Client: Which surface does this 92-residue minibinder cover on its target, a nuclear transport factor 2 family protein from Actinomycetota?

Target: MTTHTAFDLARFTRATEERDARALLEAYAEDAEVRIVDRNNPPRTPQVLKGREAIRPWLEDTYSRDMTHHVVDPVVGGDRVALTTLCRYPDGTNVHCACTAELSDGLITRQTVVQVWDE

Starting binder: MKKLKKILEKAEKKFRDVIHESNVNYSEYKDEFLETGKVNSEEMLLVVLYQYANLKKHPDRMGKLQKKFFKKAEKFLEKNEEEAIEFLKRFQ

Predicted starting complex, target first:
Amino acid sequence: MTTHTAFDLARFTRATEERDARALLEAYAEDAEVRIVDRNNPPRTPQVLKGREAIRPWLEDTYSRDMTHHVVDPVVGGDRVALTTLCRYPDGTNVHCACTAELSDGLITRQTVVQVWDE
Amino acid sequence: MKKLKKILEKAEKKFRDVIHESNVNYSEYKDEFLETGKVNSEEMLLVVLYQYANLKKHPDRMGKLQKKFFKKAEKFLEKNEEEAIEFLKRFQ
Repeated sequence: MTTHTAFDLARFTRATEERDARALLEAYAEDAEVRIVDRNNPPRTPQVLKGREAIRPWLEDTYSRDMTHHVVDPVVGGDRVALTTLCRYPDGTNVHCACTAELSDGLITRQTVVQVWDE
Repeated sequence: MKKLKKILEKAEKKFRDVIHESNVNYSEYKDEFLETGKVNSEEMLLVVLYQYANLKKHPDRMGKLQKKFFKKAEKFLEKNEEEAIEFLKRFQ
């Protein structure tokens, strides 16, 4: 018998919107990989974070910024999740982050982030 | 002050030209500089100057690692401003 744990979208959303990097890290498998593609990290040379040790400082830096975050349009399947995070700096600059991830036992094992921002 | 501003404007323009036409790995160079405080190549120098310029435009936006990067970059520029100026003249 195997125990199955579903991805906790509500917890993930709350942690994102409250800028709780510690709680967000708990959504990742120990050996998870994150790939980030954006204007500074084009598809040829993306940012790659391997394992929780690399992901933790990335989350801590990101969510220490003075920026709001709103999770929208989530779709959760058994082994995948997709969602968008709409982010905004106090000066009105928006960041649009589209995320897809693979899941195992309710944890993120592989995530791709594609993001763009106002100039 | 005036020289530094000109360096930063040139770095921003050149980075956009270079990142999309070459295999510059922006995040790896940022991470190496953040860890070591040392610059080991012209491409790494460009990434450091570009990131510093971005952070200086909006100092109130910085997260924890960005603040650390910024402090190390300022220390580097205090010691290496003339080198950075000469690099950007050549890099054109």

Consultant: It covers the target's R39 to Q47 stretch, mostly loop, the largely helical patch of P57, D61, S64 and R65, and a site formed by Y89, D91 and T93. All structures and binding effects here come from computer prediction, not laboratory measurement.

Client: Binder F15, in helix 1, grazes target N40. Hypothetically, would F15H make binding worse or better?

Consultant: Worse, by prediction. H15 has no steady target contact, and binder I19 leaves target P42, although binder N23 gains contact with target R44. This position may prefer a less polar side chain.

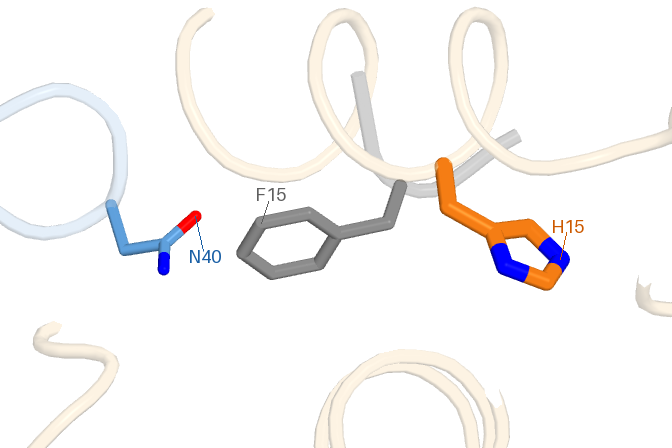
F15H near target N40, with the old side chain gray, the new one orange and target residues blue. Each close-up shows one of several predicted models, with close polar atoms joined by dashes; the discussion ignores those that don't recur across predictions.

Client: Binder loop residue N25 brushes target T45 and P46. Is the N25E candidate a better binder than the starting design?

Consultant: No, it's predicted to be poorer. E25 rests against T45, but binder V24 loses its backbone hydrogen bond there and binder I19 leaves target P42. The longer, charged side chain may displace the loop.

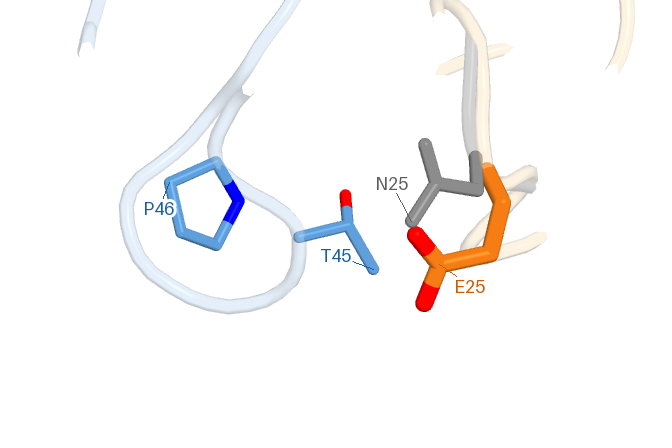
N25E with target T45 and P46.

Client: Binder H20, in helix 1, hydrogen-bonds to the backbone of target R39. Is H20F worth pursuing?

Consultant: Not for binding; the prediction is about level. F20 trades that bond for packing against target N40 and P42. Binder N23 engages target R44, while binder I19 loses its packing and V24 its bond. Gains and losses plausibly cancel.

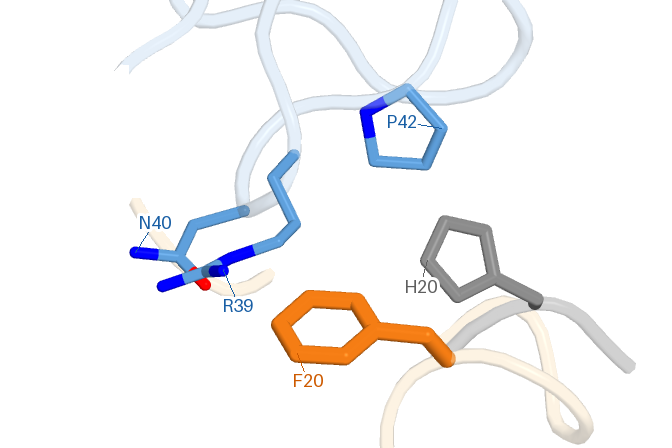
H20F with target R39, N40 and P42.

Client: Binder V24 makes that backbone bond from its loop to target T45. How would binding shift with V24H?

Consultant: It is expected to weaken. H24 only skims T45, and binder I19 leaves target P42. A polar ring may fit this loop poorly.

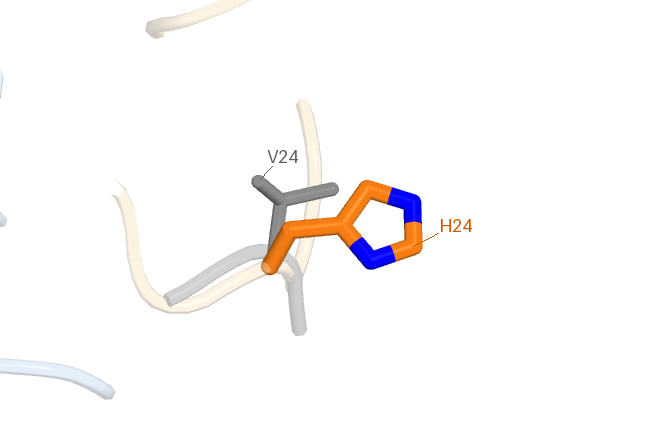
V24H, with no target residue near enough to draw.

Client: Binder G63, in the loop before helix 4, lightly touches target D61, S64 and R65. Does G63S disrupt association?

Consultant: Yes, severely in the prediction. No reliable bound arrangement emerges, so new contacts are unknown. The loop may need glycine's small size or unusual backbone angles.

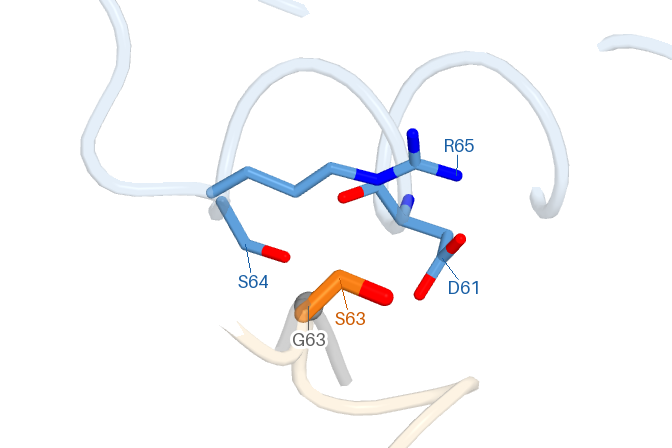
G63S laid onto the earlier design's pose, with target D61, S64 and R65.

Client: Back at binder F15, which grazes target N40, would F15Y make binding worse or better?

Consultant: Neither, as modelled. Y15 adds a hydrogen bond to N40's backbone, perhaps only repaying the cost of taking its hydroxyl out of water.

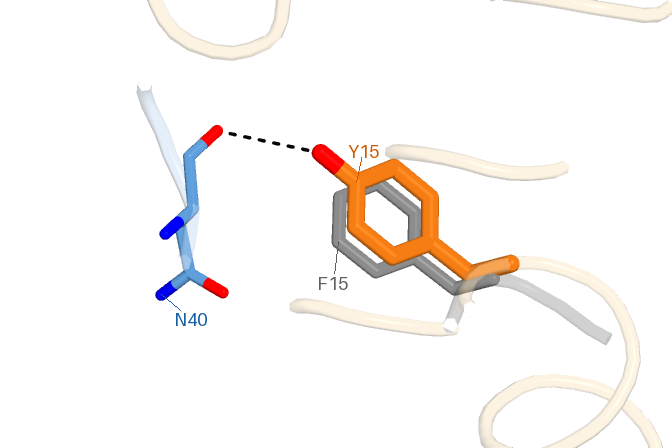
F15Y with target N40.

Client: Binder Y50, in helix 3, lies against target N40 and hydrogen-bonds to it. Is Y50K a better binder than the starting design?

Consultant: No, its computed binding is poorer. K50 keeps a hydrogen bond but loses the packing, and binder I19 leaves target P42. A flexible chain seems a poor substitute for the ring.

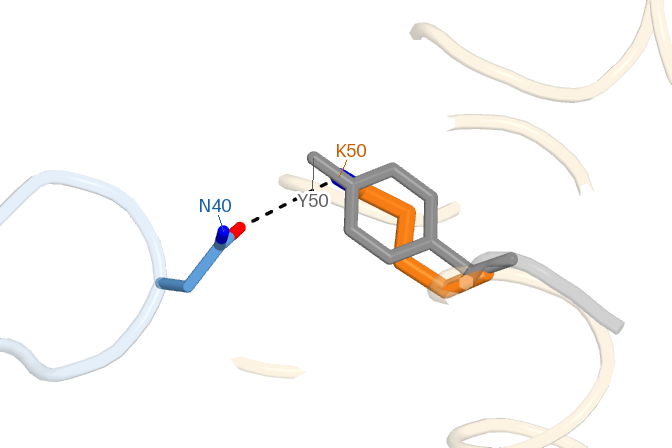
Y50K with target N40.

Client: Binder K64, in helix 4, makes backbone hydrogen bonds to target D61 and S64. Is K64I worth pursuing?

Consultant: Yes, it's predicted to bind better, and it becomes the best design so far, on which changes now build. I64 keeps both bonds and also nestles against target S64, so added packing is the likely benefit.

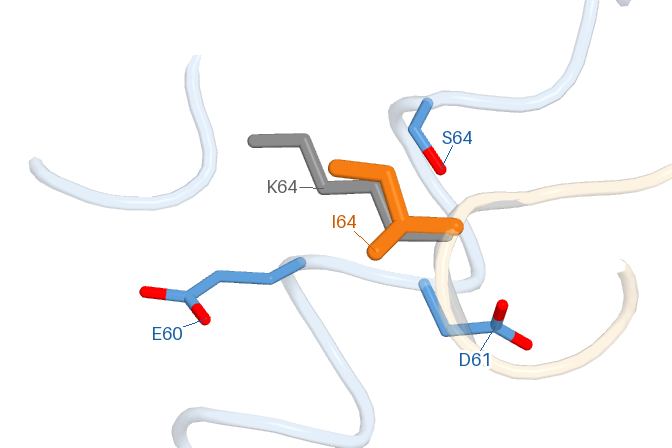
K64I with target E60, D61 and S64.

Client: Binder Q66, in helix 4, has a backbone hydrogen bond to target D61 and also bonds to target R65. How would binding shift with Q66E?

Consultant: It is expected to stay about the same. E66 keeps the backbone bond and forms a salt bridge with R65, but repulsion from the nearby, also negative D61 may offset that.

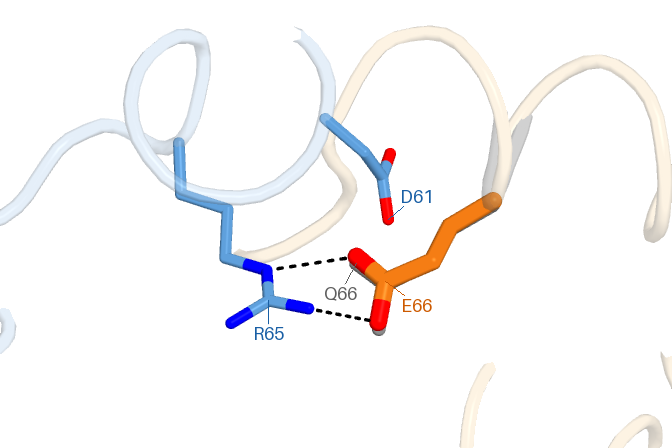
Q66E with target D61 and R65.

Client: Binder Y26, in helix 2, leans on target N40. Does Y26F disrupt association?

Consultant: No, modelled association is essentially unaffected. F26 still meets N40, although binder V24 loses its bond to target T45. The hydroxyl appears dispensable.

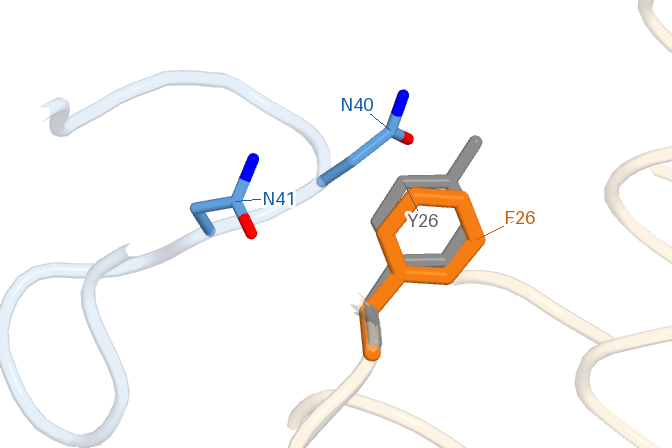
Y26F with target N40 and N41.

Client: With K64I present, binder H20 sits against target P42 and has a backbone hydrogen bond to target R44. Would H20F now make binding worse or better?

Consultant: Neither, by prediction. F20 merely brushes target R39 and N40, and binder V24 loses its bond to target T45. The contacts don't explain why these losses are tolerated.

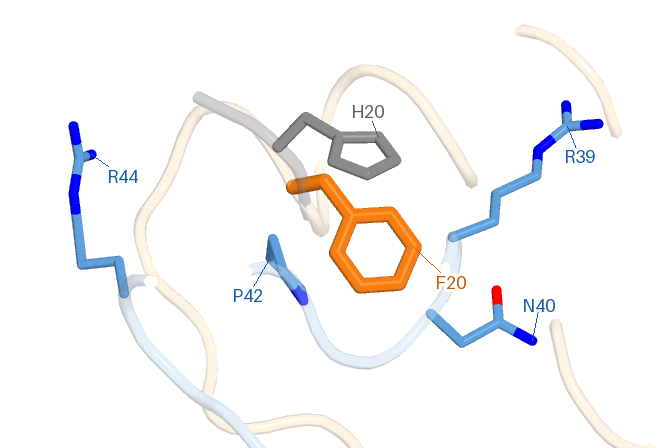
H20F with target R39, N40, P42 and R44.

Client: Binder loop residue R61 packs against target Y89 and T93, hydrogen-bonds to T93 and forms a salt bridge with target D91. Does R61E bind better than the best design so far?

Consultant: No, it's predicted to be far poorer, with no dependable placement on the target. Reversing the charge probably turns attraction to D91 into repulsion and sacrifices arginine's reach.

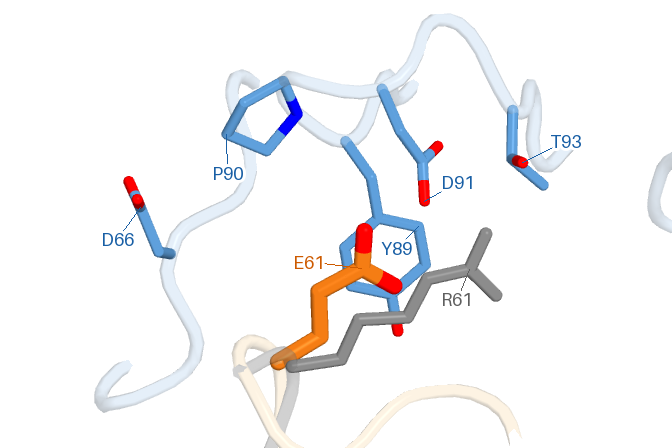
R61E laid onto the earlier design's pose, with target Y89, D91 and T93.

Client: Binder V24 has its backbone bond to target T45. Is V24I worth pursuing?

Consultant: Not for binding, which is computed to be similar. I24 only skims T45, as histidine does, suggesting that a branched, nonpolar side chain matters more here than the bond.

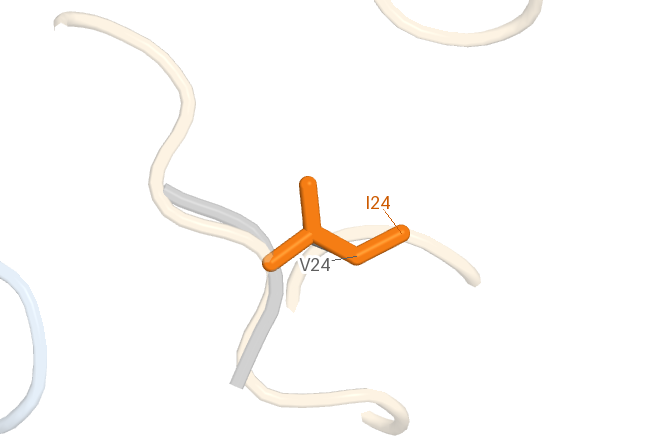
V24I, with no target residue near enough to draw.

Client: In the best design so far, binder F15 has no steady target contact. How would binding shift with F15L?

Consultant: It is predicted to strengthen, so F15L is carried forward alongside K64I. L15 also lacks steady contact, and binder V24 loses its bond to target T45, so the contacts don't explain the gain. Compact, nonpolar leucine might seat helix 1 better than the rings do.

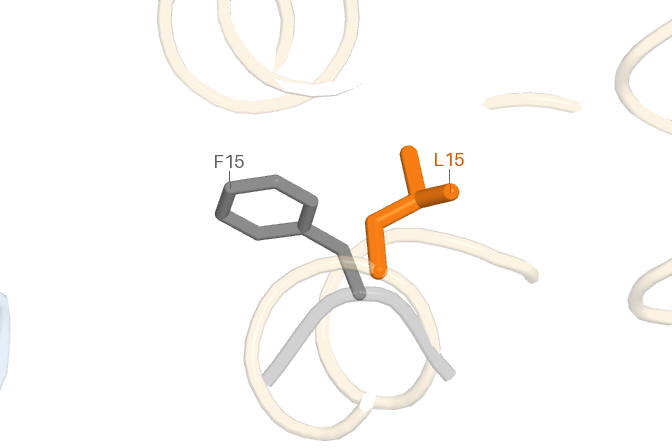
F15L, with no target residue near enough to draw.

Client: Binder Q66 still bonds to target D61 and R65. Does Q66E disrupt association in the F15L+K64I design?

Consultant: No, predicted association is about the same. The backbone bond persists, and attraction to R65 again seems balanced by repulsion from D61.

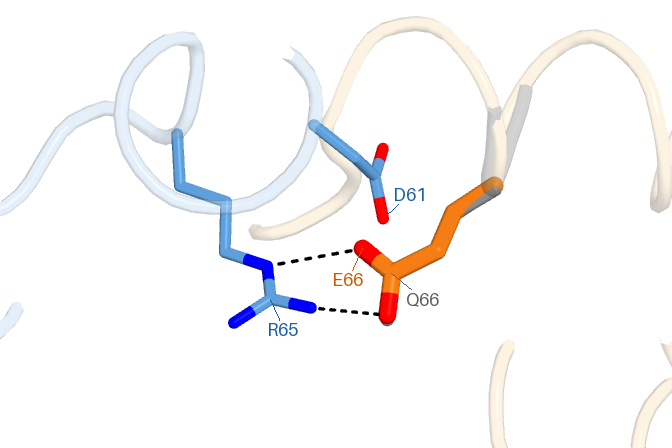
Q66E with target D61 and R65.

Client: Binder Y50 still packs against and bonds to target N40. Would Y50W make binding worse or better?

Consultant: Worse, as modelled. W50 hardly touches N40, and binder H20 loses its packing against target P42. Taken with lysine's result, this suggests the site needs tyrosine's particular pairing of ring and hydroxyl.

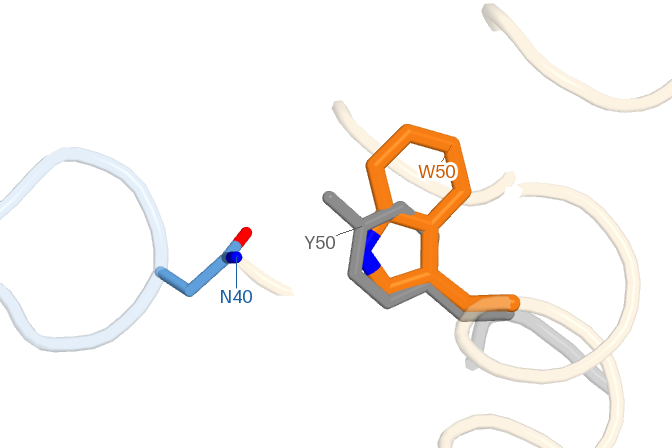
Y50W with target N40.

Client: Binder I64 has backbone bonds to target D61 and S64 and packs against the latter. Is I64V better than the best design so far?

Consultant: No, they're predicted to be on par. V64 keeps all those contacts, so a smaller branched side chain apparently suffices. Isoleucine stays.

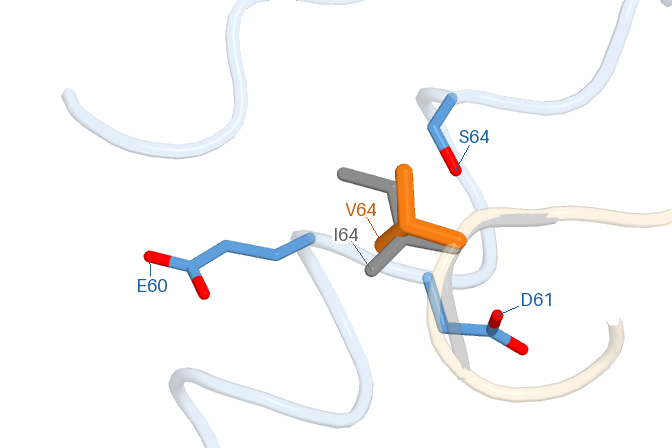
I64V with target E60, D61 and S64.

Client: Binder L65, in helix 4, rests on target P57 and D61, with a backbone bond to D61. Is L65Q worth pursuing?

Consultant: Not for binding; the prediction hardly moves. Q65 preserves the packing and bond, suggesting this spot tolerates a polar side chain of similar size.

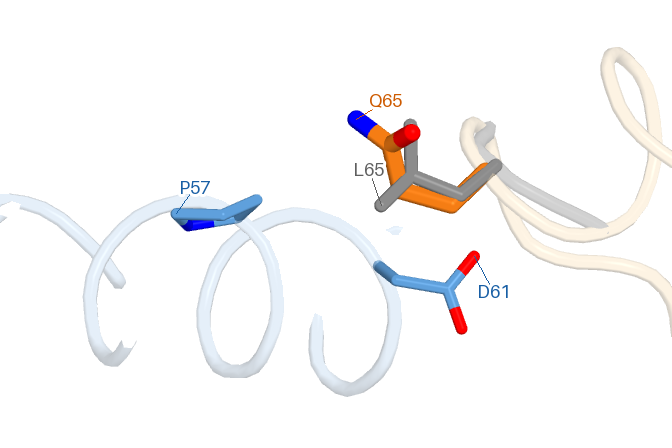
L65Q with target P57 and D61.

Client: Binder K71, further along helix 4, has no lasting target contact. How would binding shift with K71E?

Consultant: No real shift is expected. E71 doesn't engage the target either, which probably explains why the charge reversal is tolerated.

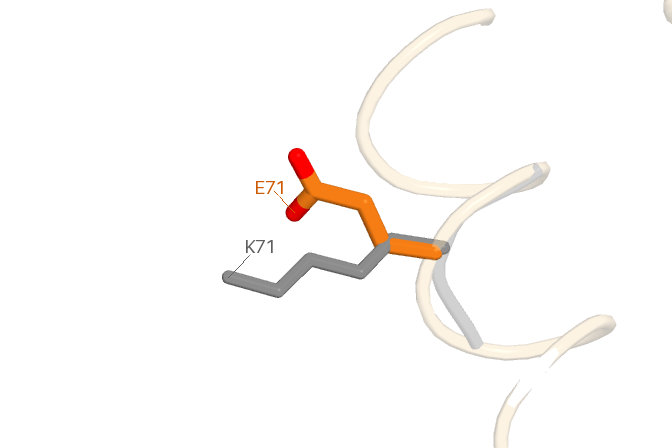
K71E, with no target residue near enough to draw.

Client: Which candidate is best overall?

Consultant: F15L+K64I, which has a confidently modelled interface and is predicted to bind better than the start.

Its sequence: MKKLKKILEKAEKKLRDVIHESNVNYSEYKDEFLETGKVNSEEMLLVVLYQYANLKKHPDRMGILQKKFFKKAEKFLEKNEEEAIEFLKRFQ

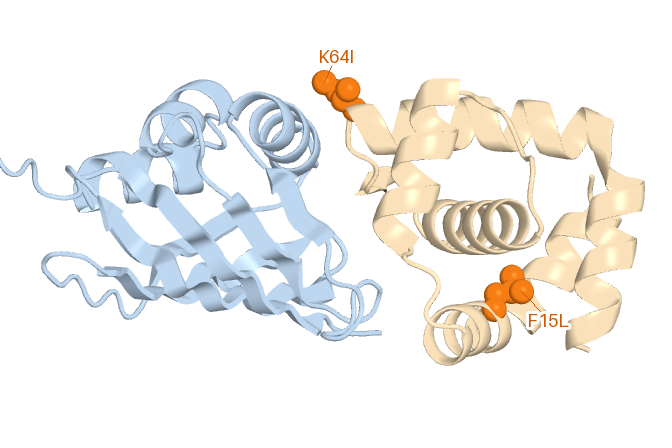
The final complex, with the target pale blue, the binder pale orange and the F15L+K64I side chains as orange spheres.

Client: What does this target want from a binder?

Consultant: The predictions favor arginine at binder position 61, facing target Y89, D91 and T93, and tyrosine at 50, both packing against and bonding to target N40. They favor glycine at binder position 63, just before residues 64 to 66 make their backbone bonds to target D61. Branched, nonpolar side chains suit the binder elsewhere: isoleucine or valine at 64 and 24, and leucine at 15, whose benefit seems indirect.

Binder positions 20 and 26 tolerate phenylalanine, 65 glutamine, and 66 and 71 glutamate, without predicted gain. The predictions argue most strongly against R61E and G63S, and also against lysine or tryptophan at binder position 50, histidine at 15 or 24, and glutamate at 25.